Design review of a nanobody against an HxlR family regulator

The target is a transcriptional regulator of the HxlR family from Actinomycetes, and the sequence used may cover just one domain.

Target sequence: MLARLGERWATLLVASLADGPRHHGDLRREHPQLTQKMLTQTLRGLERDGFVDRCVETTVVPARVRYSLTGLGRQLLSLQRTVYDWAEAHVDAIRSARQDFDTRVLRGERPSVIELNRVHRG

Starting nanobody: QVQLQESGGGLVQPGGSLRLSCAASGSTLFIPEIGWYRQAPGKQRELVAAIILRDGIYYADSVKGRFTISRDNAKNTVYLQMNSLKPEDTAVYYCTARSLRSGVLYWGQGTQVTVSS

A model of the two together, with the target as the first chain:
Amino acid sequence: MLARLGERWATLLVASLADGPRHHGDLRREHPQLTQKMLTQTLRGLERDGFVDRCVETTVVPARVRYSLTGLGRQLLSLQRTVYDWAEAHVDAIRSARQDFDTRVLRGERPSVIELNRVHRG
Amino acid sequence: QVQLQESGGGLVQPGGSLRLSCAASGSTLFIPEIGWYRQAPGKQRELVAAIILRDGIYYADSVKGRFTISRDNAKNTVYLQMNSLKPEDTAVYYCTARSLRSGVLYWGQGTQVTVSS
Repeated sequence: MLARLGERWATLLVASLADGPRHHGDLRREHPQLTQKMLTQTLRGLERDGFVDRCVETTVVPARVRYSLTGLGRQLLSLQRTVYDWAEAHVDAIRSARQDFDTRVLRGERPSVIELNRVHRG
Repeated sequence: QVQLQESGGGLVQPGGSLRLSCAASGSTLFIPEIGWYRQAPGKQRELVAAIILRDGIYYADSVKGRFTISRDNAKNTVYLQMNSLKPEDTAVYYCTARSLRSGVLYWGQGTQVTVSS
């Protein structure tokens, strides 16, 4: 279940449902890189985990499938947004840390773990 | 809000190469999808290549083996290396980024690529 937070498509599809219910075709058009099979599998996984409700609209022909976030799904969306907002607020610090790390790698300072194990010498 | 600025377009002969660059500003560190669309005159926009959630890479069938997408996170820049260019690759190329917060796709202004003799 929590592995779905790291899944490539689950995060995007939860965000796509933020503003209300969407039909399967709408999600397909918004995410052309997703095959129909992958879209269906991801949405079924979200439904199985209780994040998404699936509704078949049989009052139209052909029948249409509509998806919406559950109450739990909206909590998941809120968590995703909190992490995103935190990361956005700390962009400069994260960017600086990456640059410092990349500089150390270029200078051949990569085995810092080994250096920590040798701290006792000195 | 993410702002996207493309560069590197131009005129090239068939079989030639170009490298497009997209400089991203704003909240770019955790963009779940960033990539390139193109639109030829009179045609719909089509997704050409994308990087999804760090390691996922998508290519349209029409460009596989010829185009390579890559990312330099230190510079917040995405590249599209286009090799073996054909006249049918002629289009305006748009850098795109999808917000995790809203699921909305942001678009750059576009850069013209023209492949002709």

The site is mostly helical. It takes in the target's R8 to D19, the stretch from E30 to Q33, and the helical surface from L77 to R98, mixing hydrophobic side chains with charges of both signs. Numbering is sequential along each chain and follows no antibody scheme.

Every structure and outcome here is a model's prediction, and none comes from an experiment. Each trial makes one change to the best binder so far, called the parent, and is compared with it.

Trial 1. Changing I to E at position 52, in CDR2, produces predicted binding about equivalent to the parent's. The isoleucine lies against the target's R8 and W9, and the glutamate keeps both contacts while adding a salt bridge to R8. The binder's neighbouring L53 loses its hold on that arginine, which may cancel the gain. The parent stays.

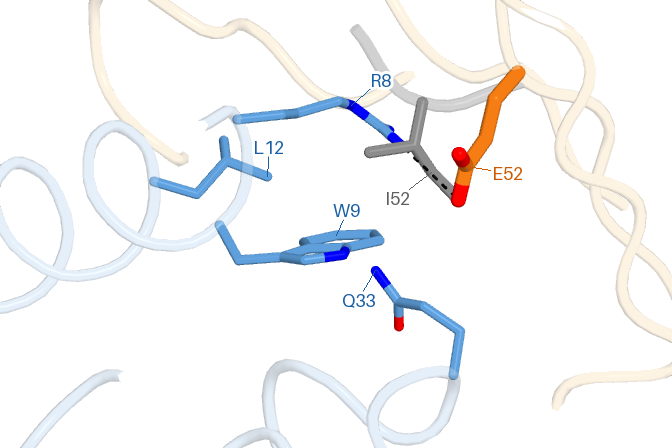
I to E at position 52 beside the target's R8, W9, L12 and Q33, with the old side chain gray, the new one orange and target residues blue. Each close-up shows one of several predicted models, with close polar atoms joined by dashes; the discussion ignores those that don't recur across predictions.

Trial 2. The model suggests that L to H at position 100, in CDR3, leaves affinity much higher than before. The leucine rests on the target's T11 and Y84, whereas the histidine keeps Y84 and forms a hydrogen bond to D85. A ring that can both pack and donate a hydrogen bond seems well suited to a tyrosine beside an acid, even though the binder's S27 and R98 each lose some packing. This variant becomes the parent.

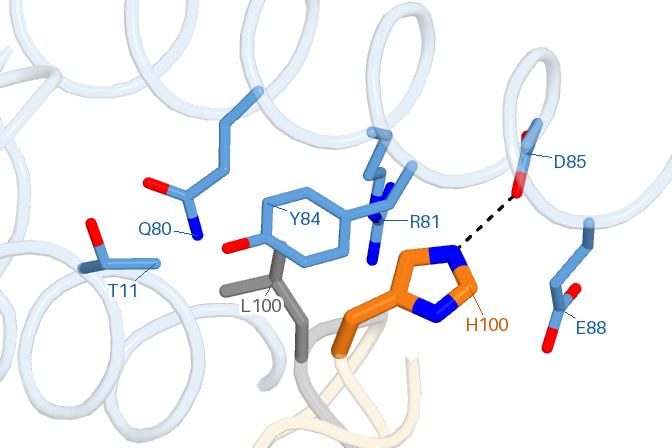
L to H at position 100, with the target's T11, R81, Y84 and D85.

Trial 3. According to the prediction, the variant with G to S at position 103 binds worse than the parent. This CDR3 glycine only grazes the target's A15 and S16. Serine settles against S16, and the binder's H100 gains a backbone hydrogen bond to the target's Q80. Added contacts do not explain a loss, though the loop may need a backbone shape that glycine adopts more easily. G103 is kept.

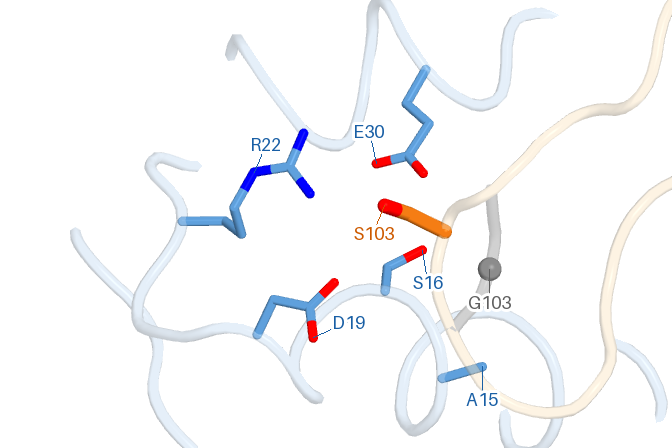
G to S at position 103, near the target's A15, S16 and D19.

Trial 4. Changing L to F at position 53, in CDR2, gives tighter predicted binding. In the parent, the leucine touches the target's R8, T11 and Y84, while the phenylalanine lies against R8, W9 and L12. The broad, flat ring probably covers this arginine and its hydrophobic neighbours better. The binder's I52 loses contact with the target's R8, and its N76 loses a hydrogen bond to the target's R95. F53 is carried forward alongside H100.

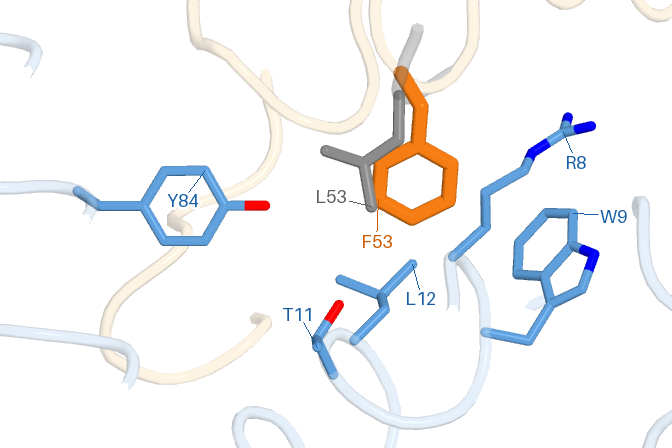
L to F at position 53, among the target's R8, W9, T11, L12 and Y84.

Trial 5. The model suggests that H to L at position 100, restoring the original residue, lowers affinity. Leucine packs against the target's T11, L12 and Y84 but cannot make the histidine's hydrogen bond to D85. CDR1 contacts also rearrange, and the binder's D55 gains a salt bridge to the target's R8. Both directions of this swap favor histidine, suggesting that its polar contact is worth more than extra hydrophobic packing. H100 stays.

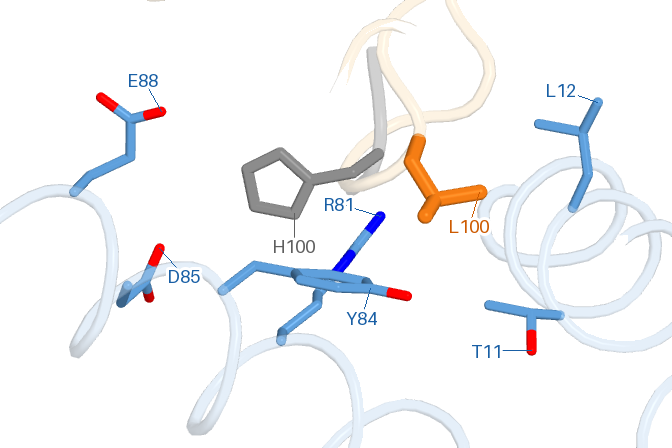
H to L at position 100, with the target's T11, L12, Y84 and D85.

Trial 6. With R to M at position 98, in CDR3, the binder is predicted to bind far worse than the parent. The arginine runs along the target's L12 and H31 and donates a hydrogen bond to the backbone of E30. Methionine retains only the L12 contact. It can imitate arginine's long stem but lacks the charged tip, which probably anchors CDR3 to this part of the target. The change is dropped.

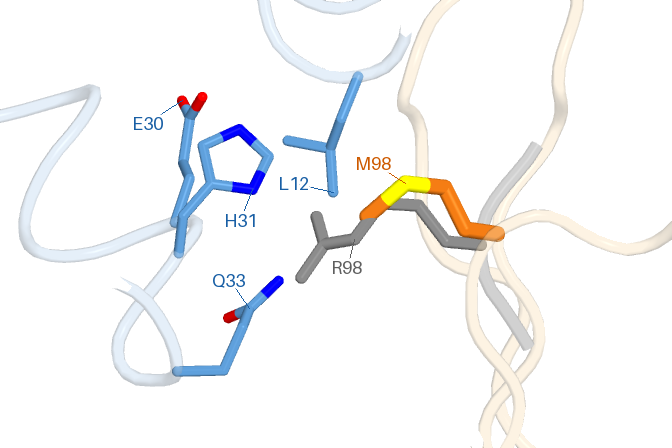
R to M at position 98, facing the target's L12, E30 and H31.

Trial 7. Changing S to L at position 102, in CDR3, produces much looser predicted binding. The serine sits at the fringe of the target's A15, S16, A18, D19 and R81. The leucine variant cannot be placed on the target with confidence, so it has no contacts to interpret. A branched hydrophobic group may be a poor match for this partly charged spot. The parent stays.

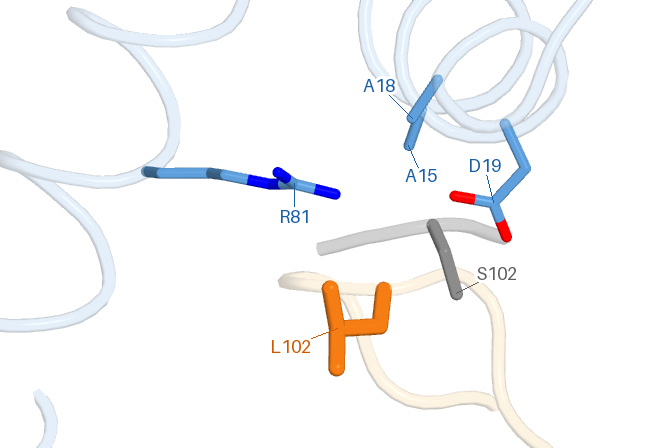
S to L at position 102, near the target's A15, A18, D19 and R81.

Trial 8. The model suggests that L to K at position 29, in CDR1, leaves affinity lower than before. The leucine leans on the target's V91 and R98. Lysine keeps V91, forms a salt bridge to D92, and meets E88 through packing and a backbone hydrogen bond. However, the binder's S27 loses the target's V91, and its F30 loses I94. The new polar contacts apparently do not repay the disturbance to this hydrophobic patch, and L29 is kept.

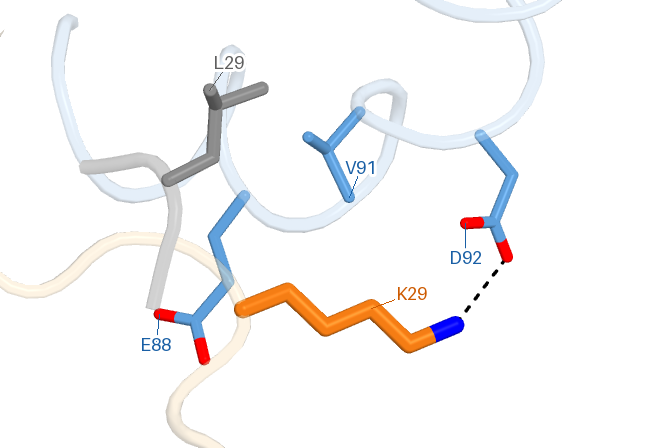
L to K at position 29 by the target's E88, V91 and D92, with the old binder laid onto the new pose.

Trial 9. According to the prediction, the variant with E to D at position 33 binds far worse than the parent. This CDR1 glutamate makes a hydrogen bond to the target's Q33, while aspartate merely brushes R8 and W9. Other contacts shuffle, and the binder's P32 comes off the target's L12. The charge is unchanged, so the likely problem is reach, aspartate being one carbon shorter. E33 stays.

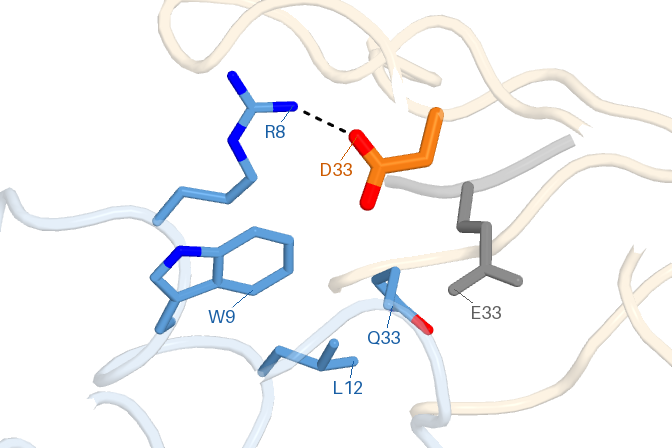
E to D at position 33, with the target's R8, W9, L12 and Q33.

Trial 10. Changing S to A at position 102 weakens predicted binding. Alanine skims the same target residues as serine, including D19 and R81, so the contacts offer no explanation. Only a hydroxyl is removed, which hints that a polar group is useful here even without a steady hydrogen bond. The parent is unchanged.

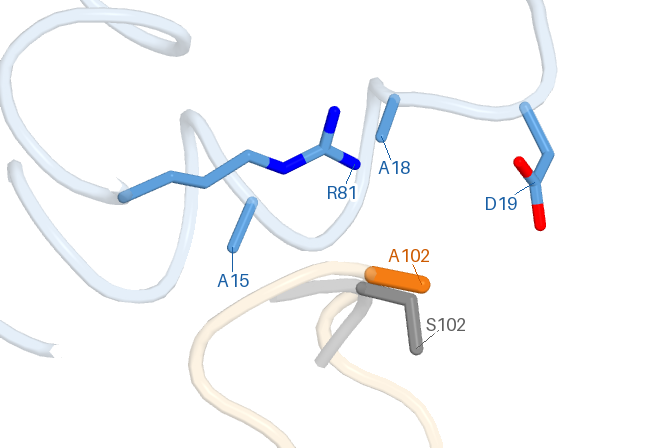
S to A at position 102, beside the target's A15, A18, D19 and R81.

Trial 11. The model suggests that S to G at position 102 leaves affinity much lower than before. Glycine loses even the serine's light touch on the target's D19. Elsewhere the binder's F53 gains the target's T11 and Y84, and its D55 pairs with R8, but these gains do not rescue it. Removing the side chain may both forfeit a polar group and make CDR3 too flexible. The change is dropped.

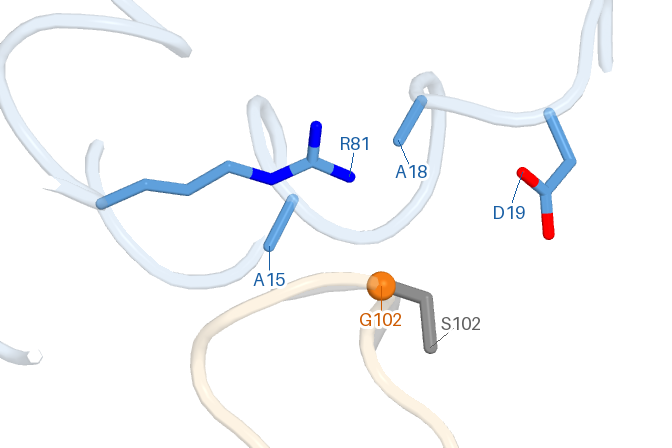
S to G at position 102, with the target's A15, A18, D19 and R81.

Trial 12. The variant with R to E at position 101, in CDR3, is predicted to bind worse than the parent. The arginine forms a salt bridge with the target's D85 while lying against the like-charged R81. Glutamate reverses this, pairing with R81 and sitting near D85, and it keeps the backbone hydrogen bond to R81. The binder's P32 also loses the target's L12. Either charge meets one partner and one repulsion, but pairing with D85 appears the better arrangement. R101 stays.

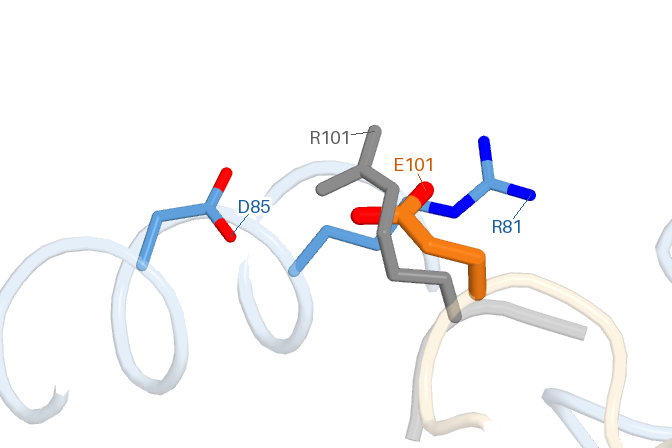
R to E at position 101, next to the target's R81 and D85.

Trial 13. Changing R to F at position 101 produces far looser predicted binding. The model finds no reliable pose for this variant. Phenylalanine cannot replace the arginine's salt bridge to the target's D85, and a rigid, uncharged ring plausibly fits badly between that acid and R81. The parent stays.

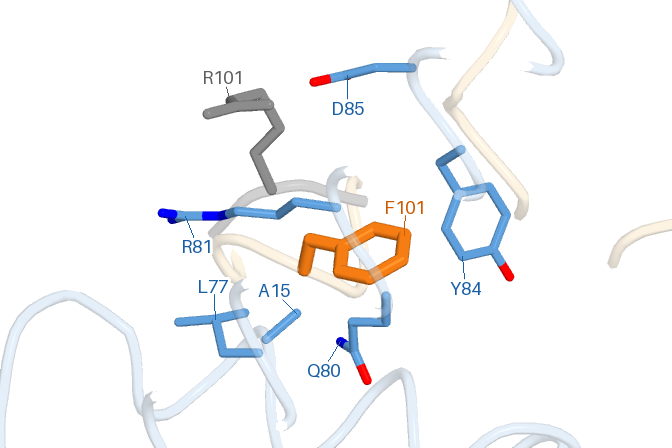
R to F at position 101 near the target's R81, Y84 and D85, with the variant laid onto the earlier design's pose.

Trial 14. The model suggests that S to Y at position 102 reduces affinity sharply. Despite its size, tyrosine makes only the same glancing contacts as serine, around the target's A15, D19 and R81. These do not account for the loss, although the large ring may hold its hydroxyl too far out to be useful. The change is dropped.

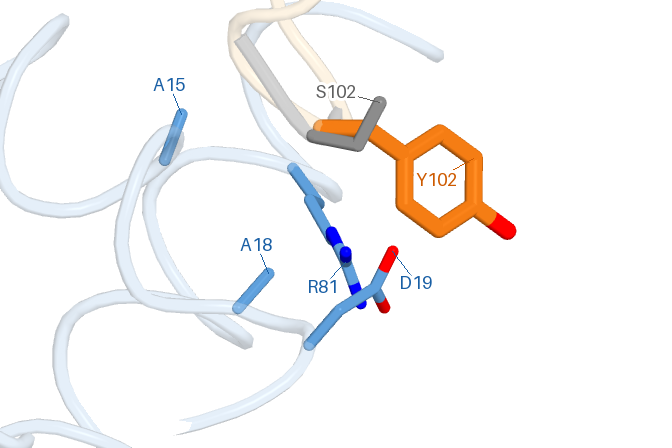
S to Y at position 102, by the target's A15, A18, D19 and R81.

Trial 15. According to the prediction, the variant with S to N at position 102 binds better than the parent. Where serine only approaches the target's D19, asparagine forms a hydrogen bond to it, and the binder's F53 also gains contact with the target's Y84. A compact donor with a little more reach than serine seems to be what fits, consistent with the losses for leucine, alanine, glycine and tyrosine. N102 joins H100 and F53 in the new parent.

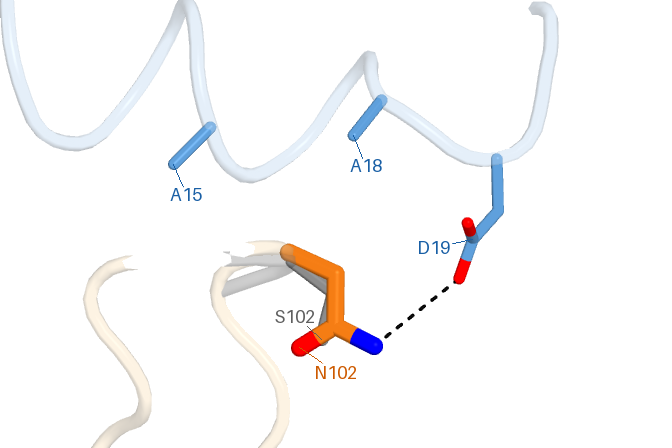
S to N at position 102, with the target's A15, A18 and D19.

Trial 16. Changing R to Y at position 101 gives much weaker predicted binding. The pose shifts, and the arginine's links to the target's R81 and D85 give way to packing on Y84 and a backbone hydrogen bond to Q80. The binder's L47 and F53 lose the target's Q33 and Y84, respectively. Both aromatic residues tried here fare worse than glutamate, suggesting that the position needs a flexible, charged side chain. R101 is kept.

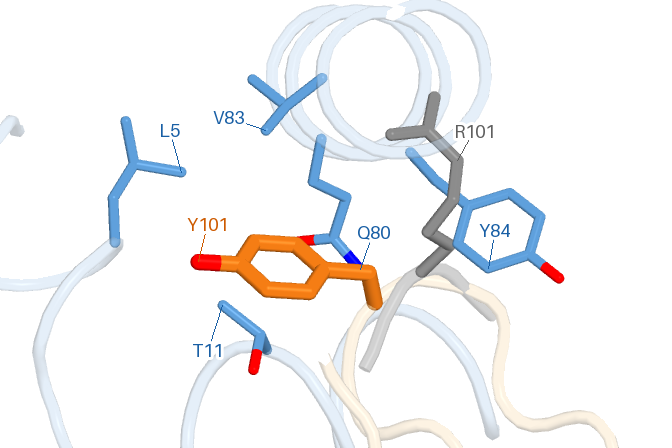
R to Y at position 101 near the target's Q80, V83 and Y84, with the old binder laid onto the new pose.

Trial 17. The model suggests that R to K at position 54, in CDR2, leaves affinity about where it was. The arginine sits near the target's R98, a like charge, whereas lysine makes no lasting contact. The binder's N76 regains its hydrogen bond to the target's R95, while its L29 loses the target's R98. Any relief from repulsion seems small or offset, and the parent stays.

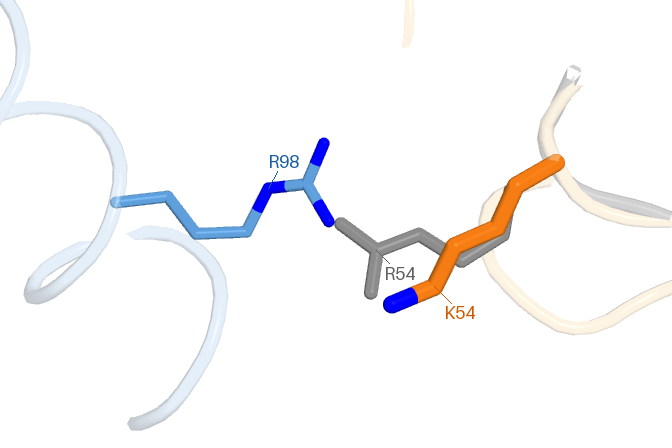
R to K at position 54, with the target's R98.

Trial 18. With G to W at position 56, in CDR2, the binder is predicted to bind much as the parent does. Glycine hardly reaches the target's R8, while tryptophan lies against R8 and W9, and the binder's I52 regains R8. There is room for a large ring, but the added contact brings no clear benefit, perhaps because it lies at the rim of the interface. G56 is kept.

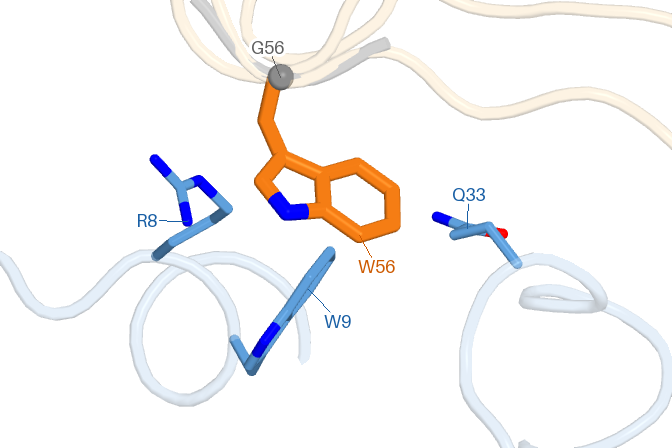
G to W at position 56, beside the target's R8, W9 and Q33.

Trial 19. Changing P to E at position 32, in CDR1, produces far looser predicted binding. The proline rests on the target's L12, and the glutamate variant yields no dependable pose. Placing a charge against a leucine is probably costly, and CDR1 may also miss proline's rigidity. The parent stays.

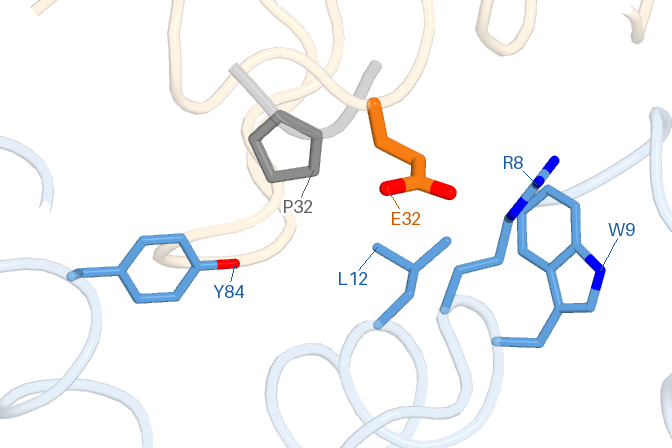
P to E at position 32, with the target's R8, W9, L12 and Y84.

The best design overall comes from trial 15 and carries three changes: L to F at position 53, L to H at position 100 and S to N at position 102. It is predicted to bind far better than the starting nanobody, with moderate confidence in the modelled interface.

Final sequence: QVQLQESGGGLVQPGGSLRLSCAASGSTLFIPEIGWYRQAPGKQRELVAAIIFRDGIYYADSVKGRFTISRDNAKNTVYLQMNSLKPEDTAVYYCTARSHRNGVLYWGQGTQVTVSS

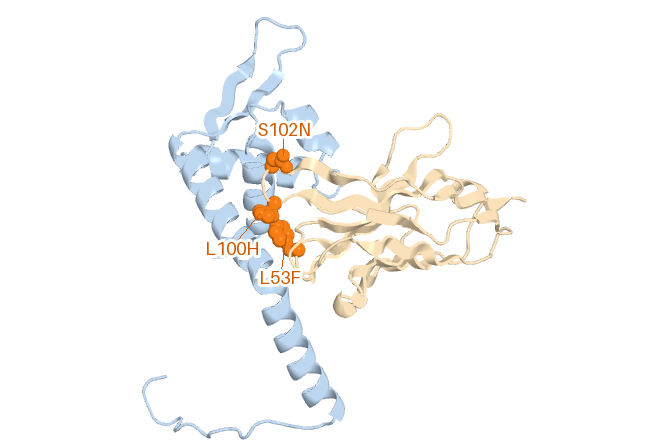
The whole final complex, with the target pale blue, the binder pale orange and the side chains that differ from the start as orange spheres.

Against this target, the predictions favor a CDR3 with precisely placed polar groups. That means arginine at binder position 98 for the target's E30 backbone, histidine at 100 for Y84 and D85, arginine at 101 for D85, and asparagine at 102 for D19, followed by glycine at 103. In CDR1 they favor leucine at 29 on the target's V91, proline at 32 on L12, and a glutamate at 33 long enough to reach Q33. In CDR2 they favor phenylalanine at 53, against the target's R8 and Y84, while positions 52, 54 and 56 each tolerate the one change tried.

The predictions argue against putting charge on the hydrophobic contacts at binder positions 29 and 32, shortening the acid at 33, trading the polar CDR3 side chains for hydrophobic or bulky aromatic ones, or stripping the side chain from 102. They favor additions that preserve these contacts, since a new salt bridge or more packing does not by itself improve modelled binding.